Student: The target is the UPF0225 protein PAJ_1419, or possibly one domain of it: MSESCPCCSGKQYSLCCQPFVKGAEIPLSAEQLMRSRYCAYVKHDVNYLVSTWHPTRRDPALAGLLSESFAGTEWLSLNITQREPGRDDDESFVTFFARYRENGADRAMYERSRFLREDQRWYYVDGVTPAIGRNDRCPCGADKKYKKCCG

The starting design is a 66-residue minibinder: QQQLSEEEKQERAFEEAMEKIKGLSSEQQFMFEKALKRAKRKNASMDKYAKALKAMVAADKASKNQ

Predicted starting complex, target first:
């Protein structure tokens, strides 16, 4: 009953991302949206991922590609490394590092993601991979150099 | 030039696609990489993924040129 939220916020899923994923509430910030989308990857919720992707990026193949992506992936953790305002109140950036295991091998997704708010709803648009040096602090959140942790 | 084995043709198509996904967001790269690796593992056609990839690369470039 009391499942910890997969997004690693420290809250219970039912009090963190579940209301957004099941459509009972709407994310009020880009961070809430980003965390709930991570949970949707964990829960294999294709419809939530498609509907929260910005409409200009919903290629007809998107739902199928997402559905096919879940097999063999185990999501391990999420760390938000930075939150930045955008051009105005309707644009925001969230940088995250998500660890996952793919067929026994540890991998990571690292992105500075761009979010837009339209008609009072936040959407994921796109993003870029941040540069990271081998001696930088690991984006996973550990107090270790990247090369000695996730690099 | 015209007589690559079917294995060589598939490997080249896979490598070309993997190079093209590097210009996409990490979420898009994740889903394409998984789909392409699965298709390669099953010796299946990559044509539907190549089409979707081209469309998504074009959409992404249009957005970034604004």
């Amino acid at each position: 009953m009391s499942e910890s939220c997969p997004c690693c916020s420290g809250k219970q899923y039912s009090l963190c991302c579940q209301p957004f994923v099941k459509g009972a509430e709407i994310p009020l910030s880009a961070e809430q949206l980003m965390r709930s989308r991570y949970c949707a990857y964990v829960k294999h919720d294709v419809n939530y991922l498609v509907s929260t992707w910005h409409p200009t990026r919903r290629d007809p193949a998107l739902a199928g590609l997402l559905s096919e992506s879940f097999a063999g992936t185990e999501w391990l953790s999420l760390n938000i490394t930075q939150r930045e305002p955008g051009r105005d109140d309707d644009e925001s950036f969230v940088t995250f590092f998500a660890r996952y295991r793919e067929n026994g091998a540890d991998r990571a997704m690292y992105e500075r993601s761009r979010f837009l708010r339209e008609d009072q709803r936040w959407y994921y648009v796109d993003g870029v991979t941040p540069a990271i040096g081998r001696n930088d602090r690991c984006p996973c959140g550990a107090d270790k150099k990247y090369k000695k942790c996730c690099g | 030039q015209q007589q690559l084995s079917e294995e060589e043709k598939q490997e080249r198509a896979f490598e070309e696609a993997m190079e093209k996904i590097k210009g996409l967001s990490s979420e898009q790269q994740f889903m394409f990489e998984k789909a392409l690796k699965r298709a390669k593992r099953k010796n299946a056609s990559m044509d539907k993924y190549a089409k979707a990839l081209k469309a998504m690369v074009a959409a992404d470039k249009a957005s970034k040129n604004q």

Where do they meet?

Tutor: Every structure and binding effect here is computed, not measured in a laboratory. The binder's second helix lies across target helices and strands. Its E27 forms a salt bridge with the target's R37 and a hydrogen bond with Y41. Binder F30 sits among the target's Y41, T73, W75, Y100 and M109, while M31 meets target leucines 62, 65 and 66. Binder K34 pairs with the target's E102, and D60, on the third helix, with the target's R57.

Student: What happens with E27R+A59P?

Tutor: Predicted affinity falls sharply. Arginine at 27 gains a salt bridge to the target's E111, but places a positive charge beside R37, glutamate's former partner. Proline at 59 makes no steady contact and could strain the third helix. Either change might be responsible, and the starting sequence remains the working design.

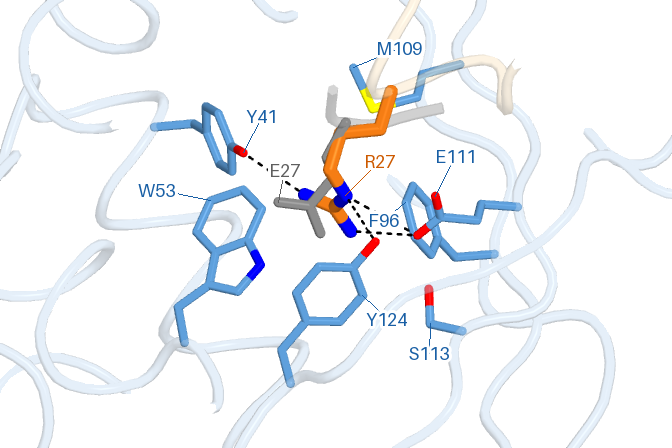
E27R near the target's Y41, W53, E111 and Y124, with the old side chain gray, the new one orange and target residues blue. In every panel, a dashed line is a polar contact in that particular model; the text counts only contacts that most of the models share.

Student: And K34Y?

Tutor: That gives a predicted loss. Lysine reaches the target's E102 and hydrogen-bonds to T73 and the A71 backbone. Tyrosine only rests against E68, S69 and G72, so a rigid ring seems a poor substitute for a long, flexible chain here.

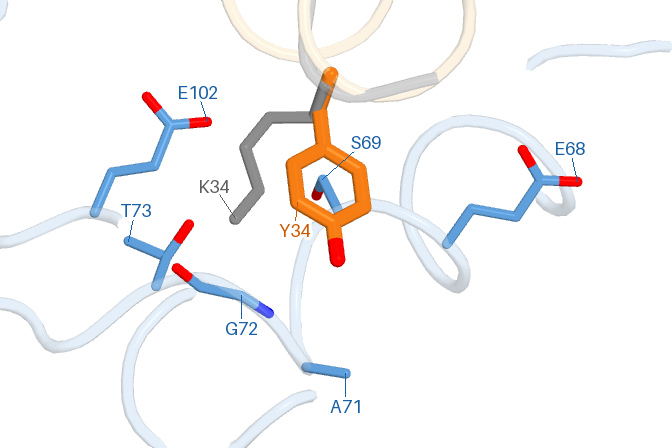
K34Y with the target's E68, S69, A71, G72, T73 and E102.

Student: What about E27K+K34G?

Tutor: The predicted loss is large. The mutant has no reliable placement on the target, so its contacts cannot be read. Both original salt bridges, to the target's R37 and E102, become impossible, and glycine tends to loosen a helix, but the effects cannot be separated.

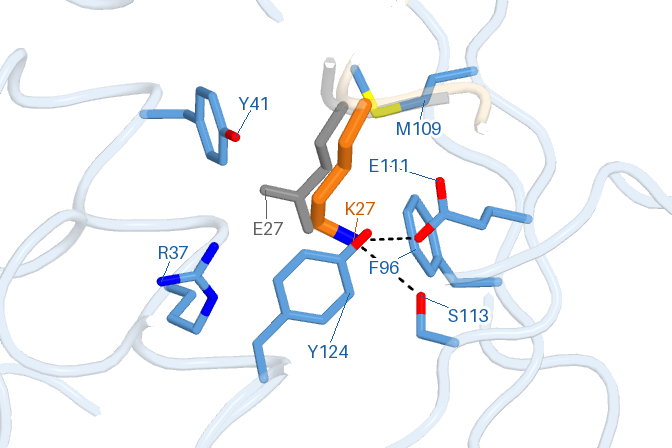
E27K with the target's R37, Y41, E111 and Y124.

Student: How does F30E+A52I fare?

Tutor: Predicted affinity drops steeply. Glutamate at 30 hydrogen-bonds to the target's Y100, but gives up the ring's contacts with Y41, S69, T73 and W75 and sits near the negative E102. Isoleucine at 52 only grazes the target's L65. I suspect the glutamate, though the paired change leaves that open.

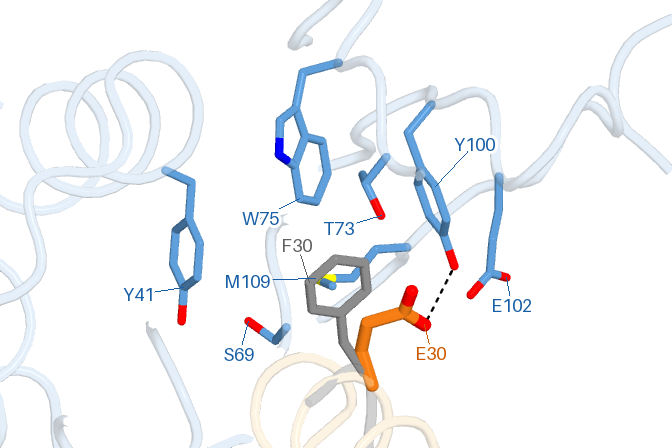
F30E among the target's Y41, W75, Y100, E102 and M109.

Student: And F30H?

Tutor: Predicted affinity rises, and this becomes the working design. Histidine keeps a ring against the target's T73, Y100 and M109, and adds hydrogen bonds to T73 and E102. The pocket has a polar rim, which may suit a ring that can both pack and hydrogen-bond.

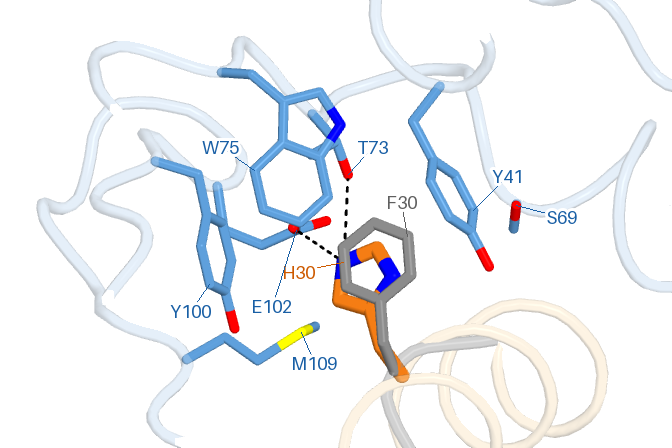
F30H among the target's T73, W75, Y100, E102 and M109.

Student: What does E27D+K34E do to that design?

Tutor: It brings a large predicted loss. The shorter aspartate still reaches the target's R37 and Y41. Glutamate at 34, however, replaces attraction to the target's E102 with repulsion and loses lysine's hydrogen bonds, while binder H30 also lets go of E102. That points toward the charge reversal without isolating it.

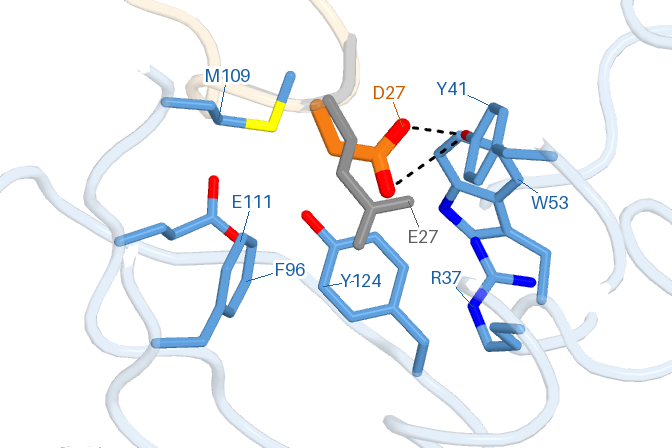
E27D with the target's R37, Y41, W53 and Y124.

Student: How about K20L+H30R?

Tutor: Predicted affinity is about level, so neither change is kept. Position 20, in the first helix, makes no steady contact either way. Arginine at 30 lies against the target's T73, W75, Y100 and M109 and forms a salt bridge with E102, apparently offering a similar blend of packing and polarity to histidine.

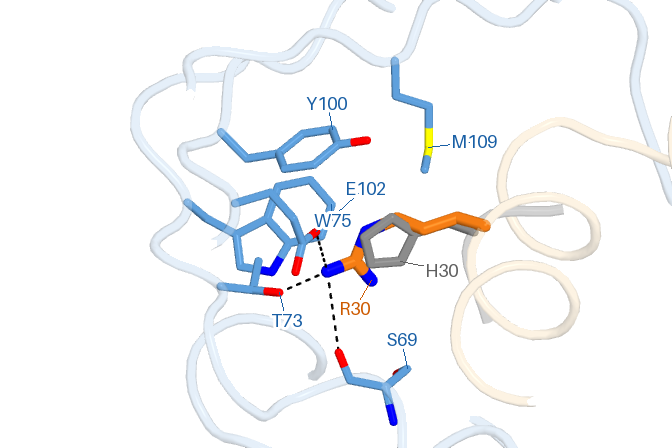
H30R with the target's S69, T73, W75, Y100, E102 and M109.

Student: And F32L?

Tutor: There is no clear predicted gain or loss, and F32 stays. Both side chains touch the target's L65, so the smaller hydrophobic group seems sufficient.

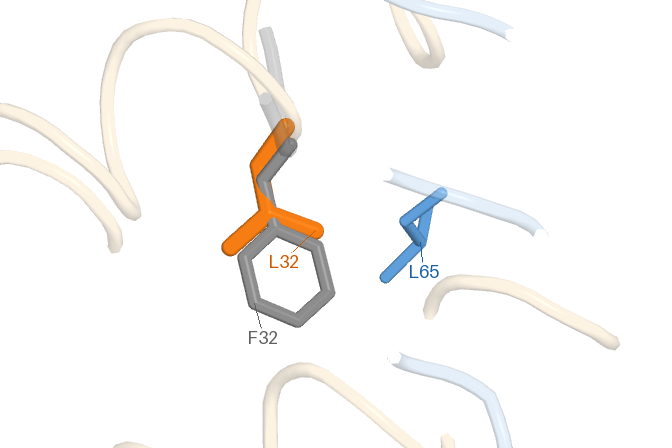
F32L beside the target's L65.

Student: What comes of H30G?

Tutor: Predicted affinity falls. Without a side chain, position 30 loses its packing on the target's T73, Y100 and M109, along with its hydrogen bonds. An emptied pocket and a more flexible helix could both contribute.

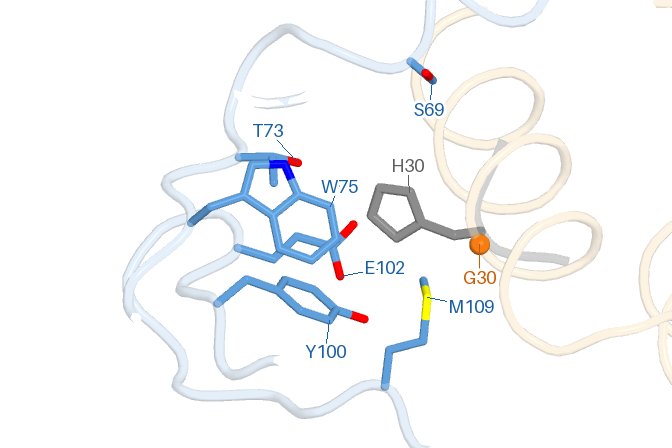
H30G with the target's T73, Y100, E102 and M109.

Student: What about M31I+A59V?

Tutor: Predicted affinity holds steady, and the working design stands. Isoleucine keeps the target's L65 and L66, exchanging W53 and L62 for S69. Valine touches the target's R57, as alanine does. Binder H30 loses its hydrogen bonds here with no evident net cost, so those bonds may not fully explain its advantage.

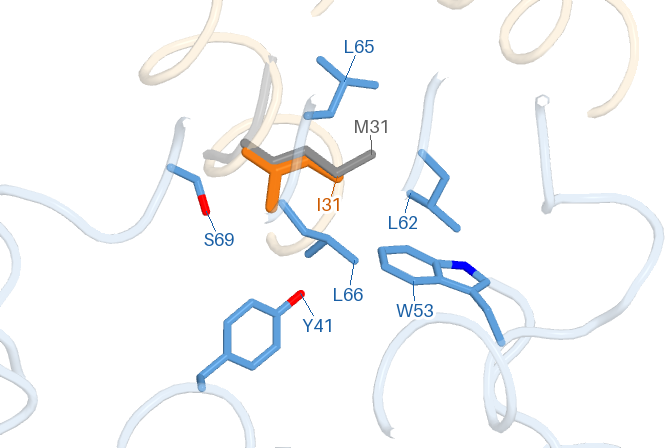
M31I with the target's W53, L62, L65, L66 and S69.

Student: And Q28M?

Tutor: This leaves predicted affinity essentially unchanged, so it is not adopted. Methionine leans on the target's W53 just as glutamine does, suggesting that this contact does not need the amide.

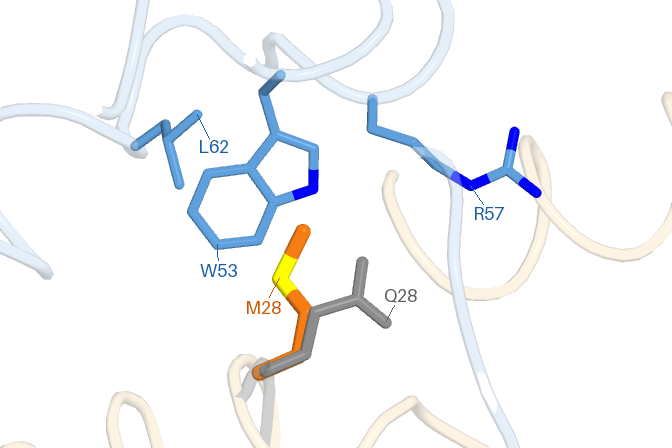
Q28M near the target's W53, R57 and L62.

Student: What happens with E27N+M31Q?

Tutor: The result is a large predicted loss. The binder shifts position: asparagine leaves the target's R37 and Y41 for M109, Y110 and E111, and glutamine leaves W53 and the leucines for M109. Binder S25 also loses its hold on the target's Y124. Removing a charge pair and a hydrophobic contact together may leave too little to fix the helix in place.

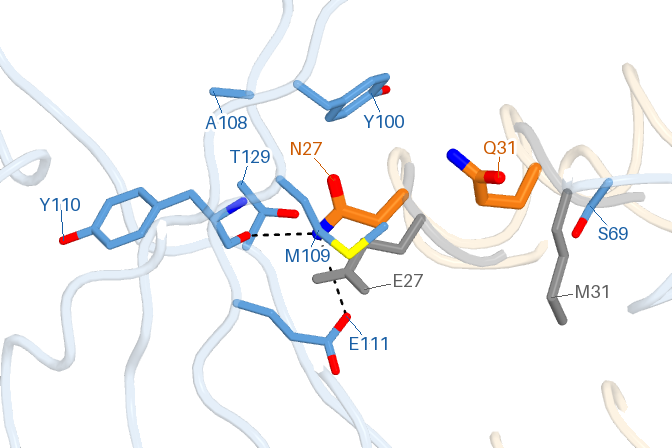
E27N+M31Q near the target's M109, Y110 and E111, with the old binder laid onto the new pose.

Student: And E27I+K34M?

Tutor: Predicted affinity stays about the same, and we keep E27 and K34. Isoleucine gives up the target's R37 but packs against W53, F96, E111 and Y124, with no negative charge beside E111. Methionine still lies along the target's S69 and E102. Neither salt bridge is therefore indispensable in this combination, perhaps because hydrophobic packing compensates.

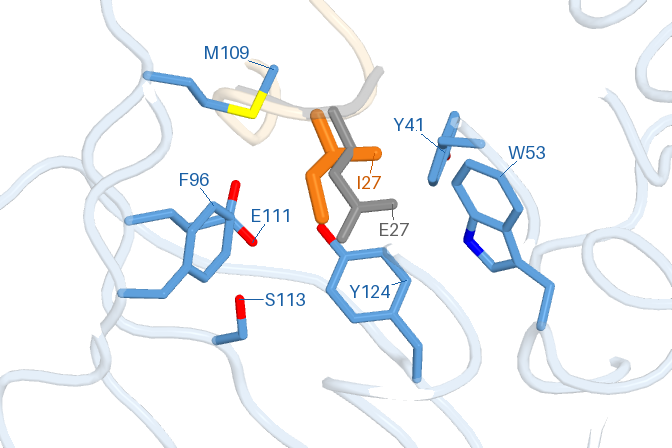
E27I among the target's W53, F96, E111 and Y124.

Student: What does E27K do alone?

Tutor: Predicted affinity falls a long way. No dependable binding position emerges, so there are no new contacts to interpret, but this time a single change is enough. Since the isoleucine mutant manages without the salt bridge, I infer that the trouble includes putting positive charge near the target's R37. The earlier arginine mutant fits that reading.

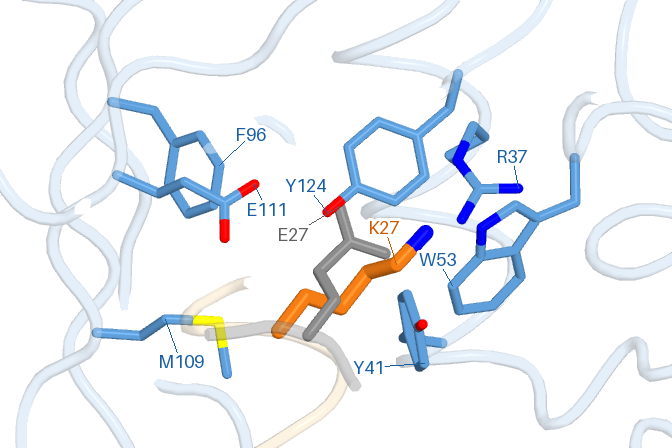
E27K near the target's R37, Y41 and E111, with the mutant laid onto the earlier design's pose.

Student: How about Q28W?

Tutor: It makes little difference to predicted affinity, and Q28 remains. Tryptophan extends the contact from the target's W53 to L62 and L65, while binder S26 loses a hydrogen bond to the target's T129. A broader contact need not bring a predicted gain.

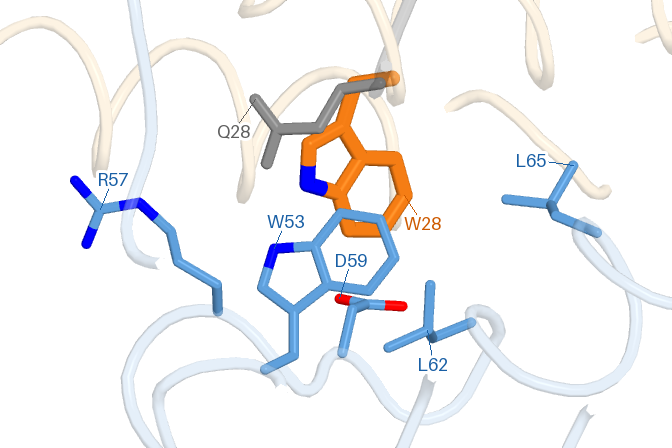
Q28W near the target's W53, L62 and L65.

Student: And S26P+D60N?

Tutor: That is a predicted gain, and both changes enter the working design. Proline trades serine's hydrogen bonds for packing across the target's M109, E111, V128 and T129. It sits at the start of the second helix, where proline is usually comfortable. Asparagine swaps the salt bridge with the target's R57 for a hydrogen bond and removes a like charge beside D126. Either change, or both, could account for the result.

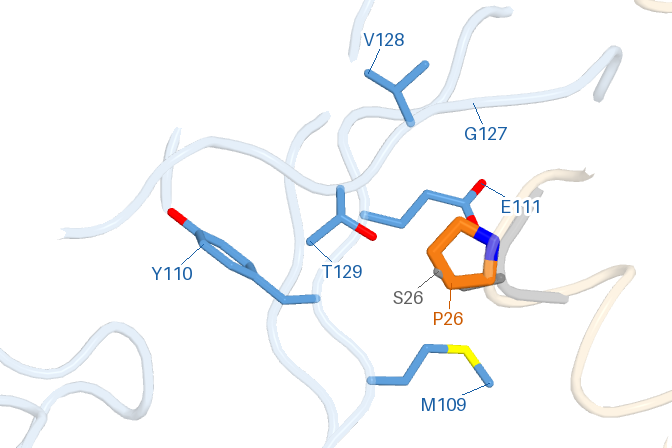
S26P with the target's M109, Y110, E111, V128 and T129.

Student: What about E33R+A44K?

Tutor: Predicted affinity hardly moves, so neither is retained. Arginine at 33 gains a salt bridge to the target's E102, but binder H30 loses its hydrogen bond to that same residue, possibly an even trade. Position 44, in a loop, has no steady target contact before or after.

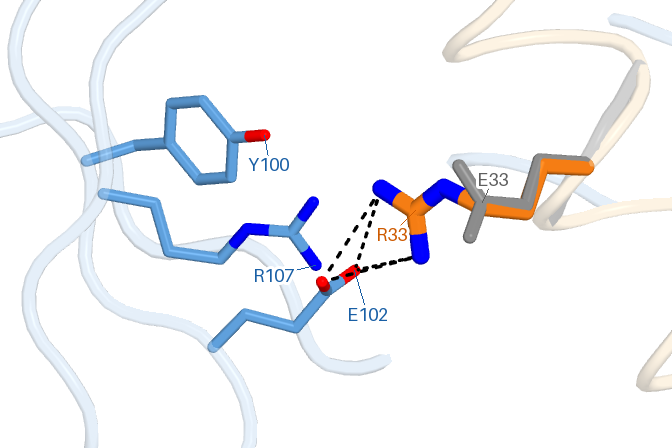
E33R near the target's Y100, E102 and R107.

Student: Which design comes out best overall?

Tutor: The one carrying S26P+F30H+D60N, with a large predicted gain over the start and a confidently modelled interface. Its sequence is: QQQLSEEEKQERAFEEAMEKIKGLSPEQQHMFEKALKRAKRKNASMDKYAKALKAMVAANKASKNQ

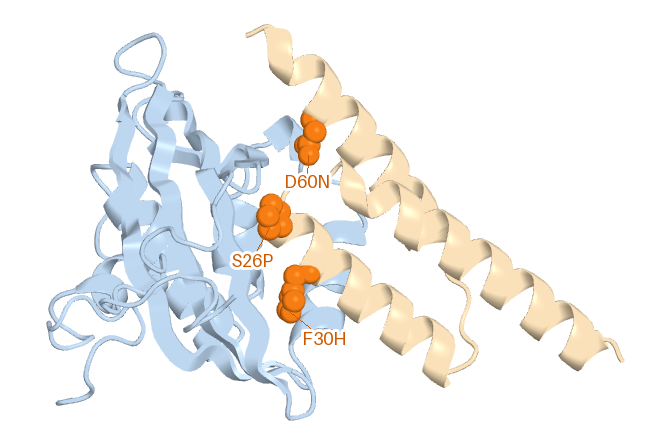
The final complex, with the target pale blue, the binder pale orange and side chains that differ from the start as orange spheres.

Student: So what does this target want from a binder?

Tutor: The predictions favor an interface carried by binder positions 27, 30, 31 and 34 on the second helix. At 27, they favor glutamate facing the target's R37 and Y41, although isoleucine serves when paired with methionine at 34. Position 30 suits a side chain that packs against the target's Y100 and M109 and can donate hydrogen bonds: histidine, or apparently arginine. Position 31 seems to need a hydrophobic group for the target's leucines, and 34 a long, flexible chain reaching the target's E102, such as lysine. Proline at 26 and asparagine at 60 are favored as a pair, while 28 and 32 tolerate the hydrophobic replacements tried.

The predictions argue against lysine at 27, glycine at 30 and tyrosine at 34. With less certainty, because those changes come paired with others, they also argue against arginine at 27, a polar residue at 31, and negative charge at 30 or 34 beside the target's E102.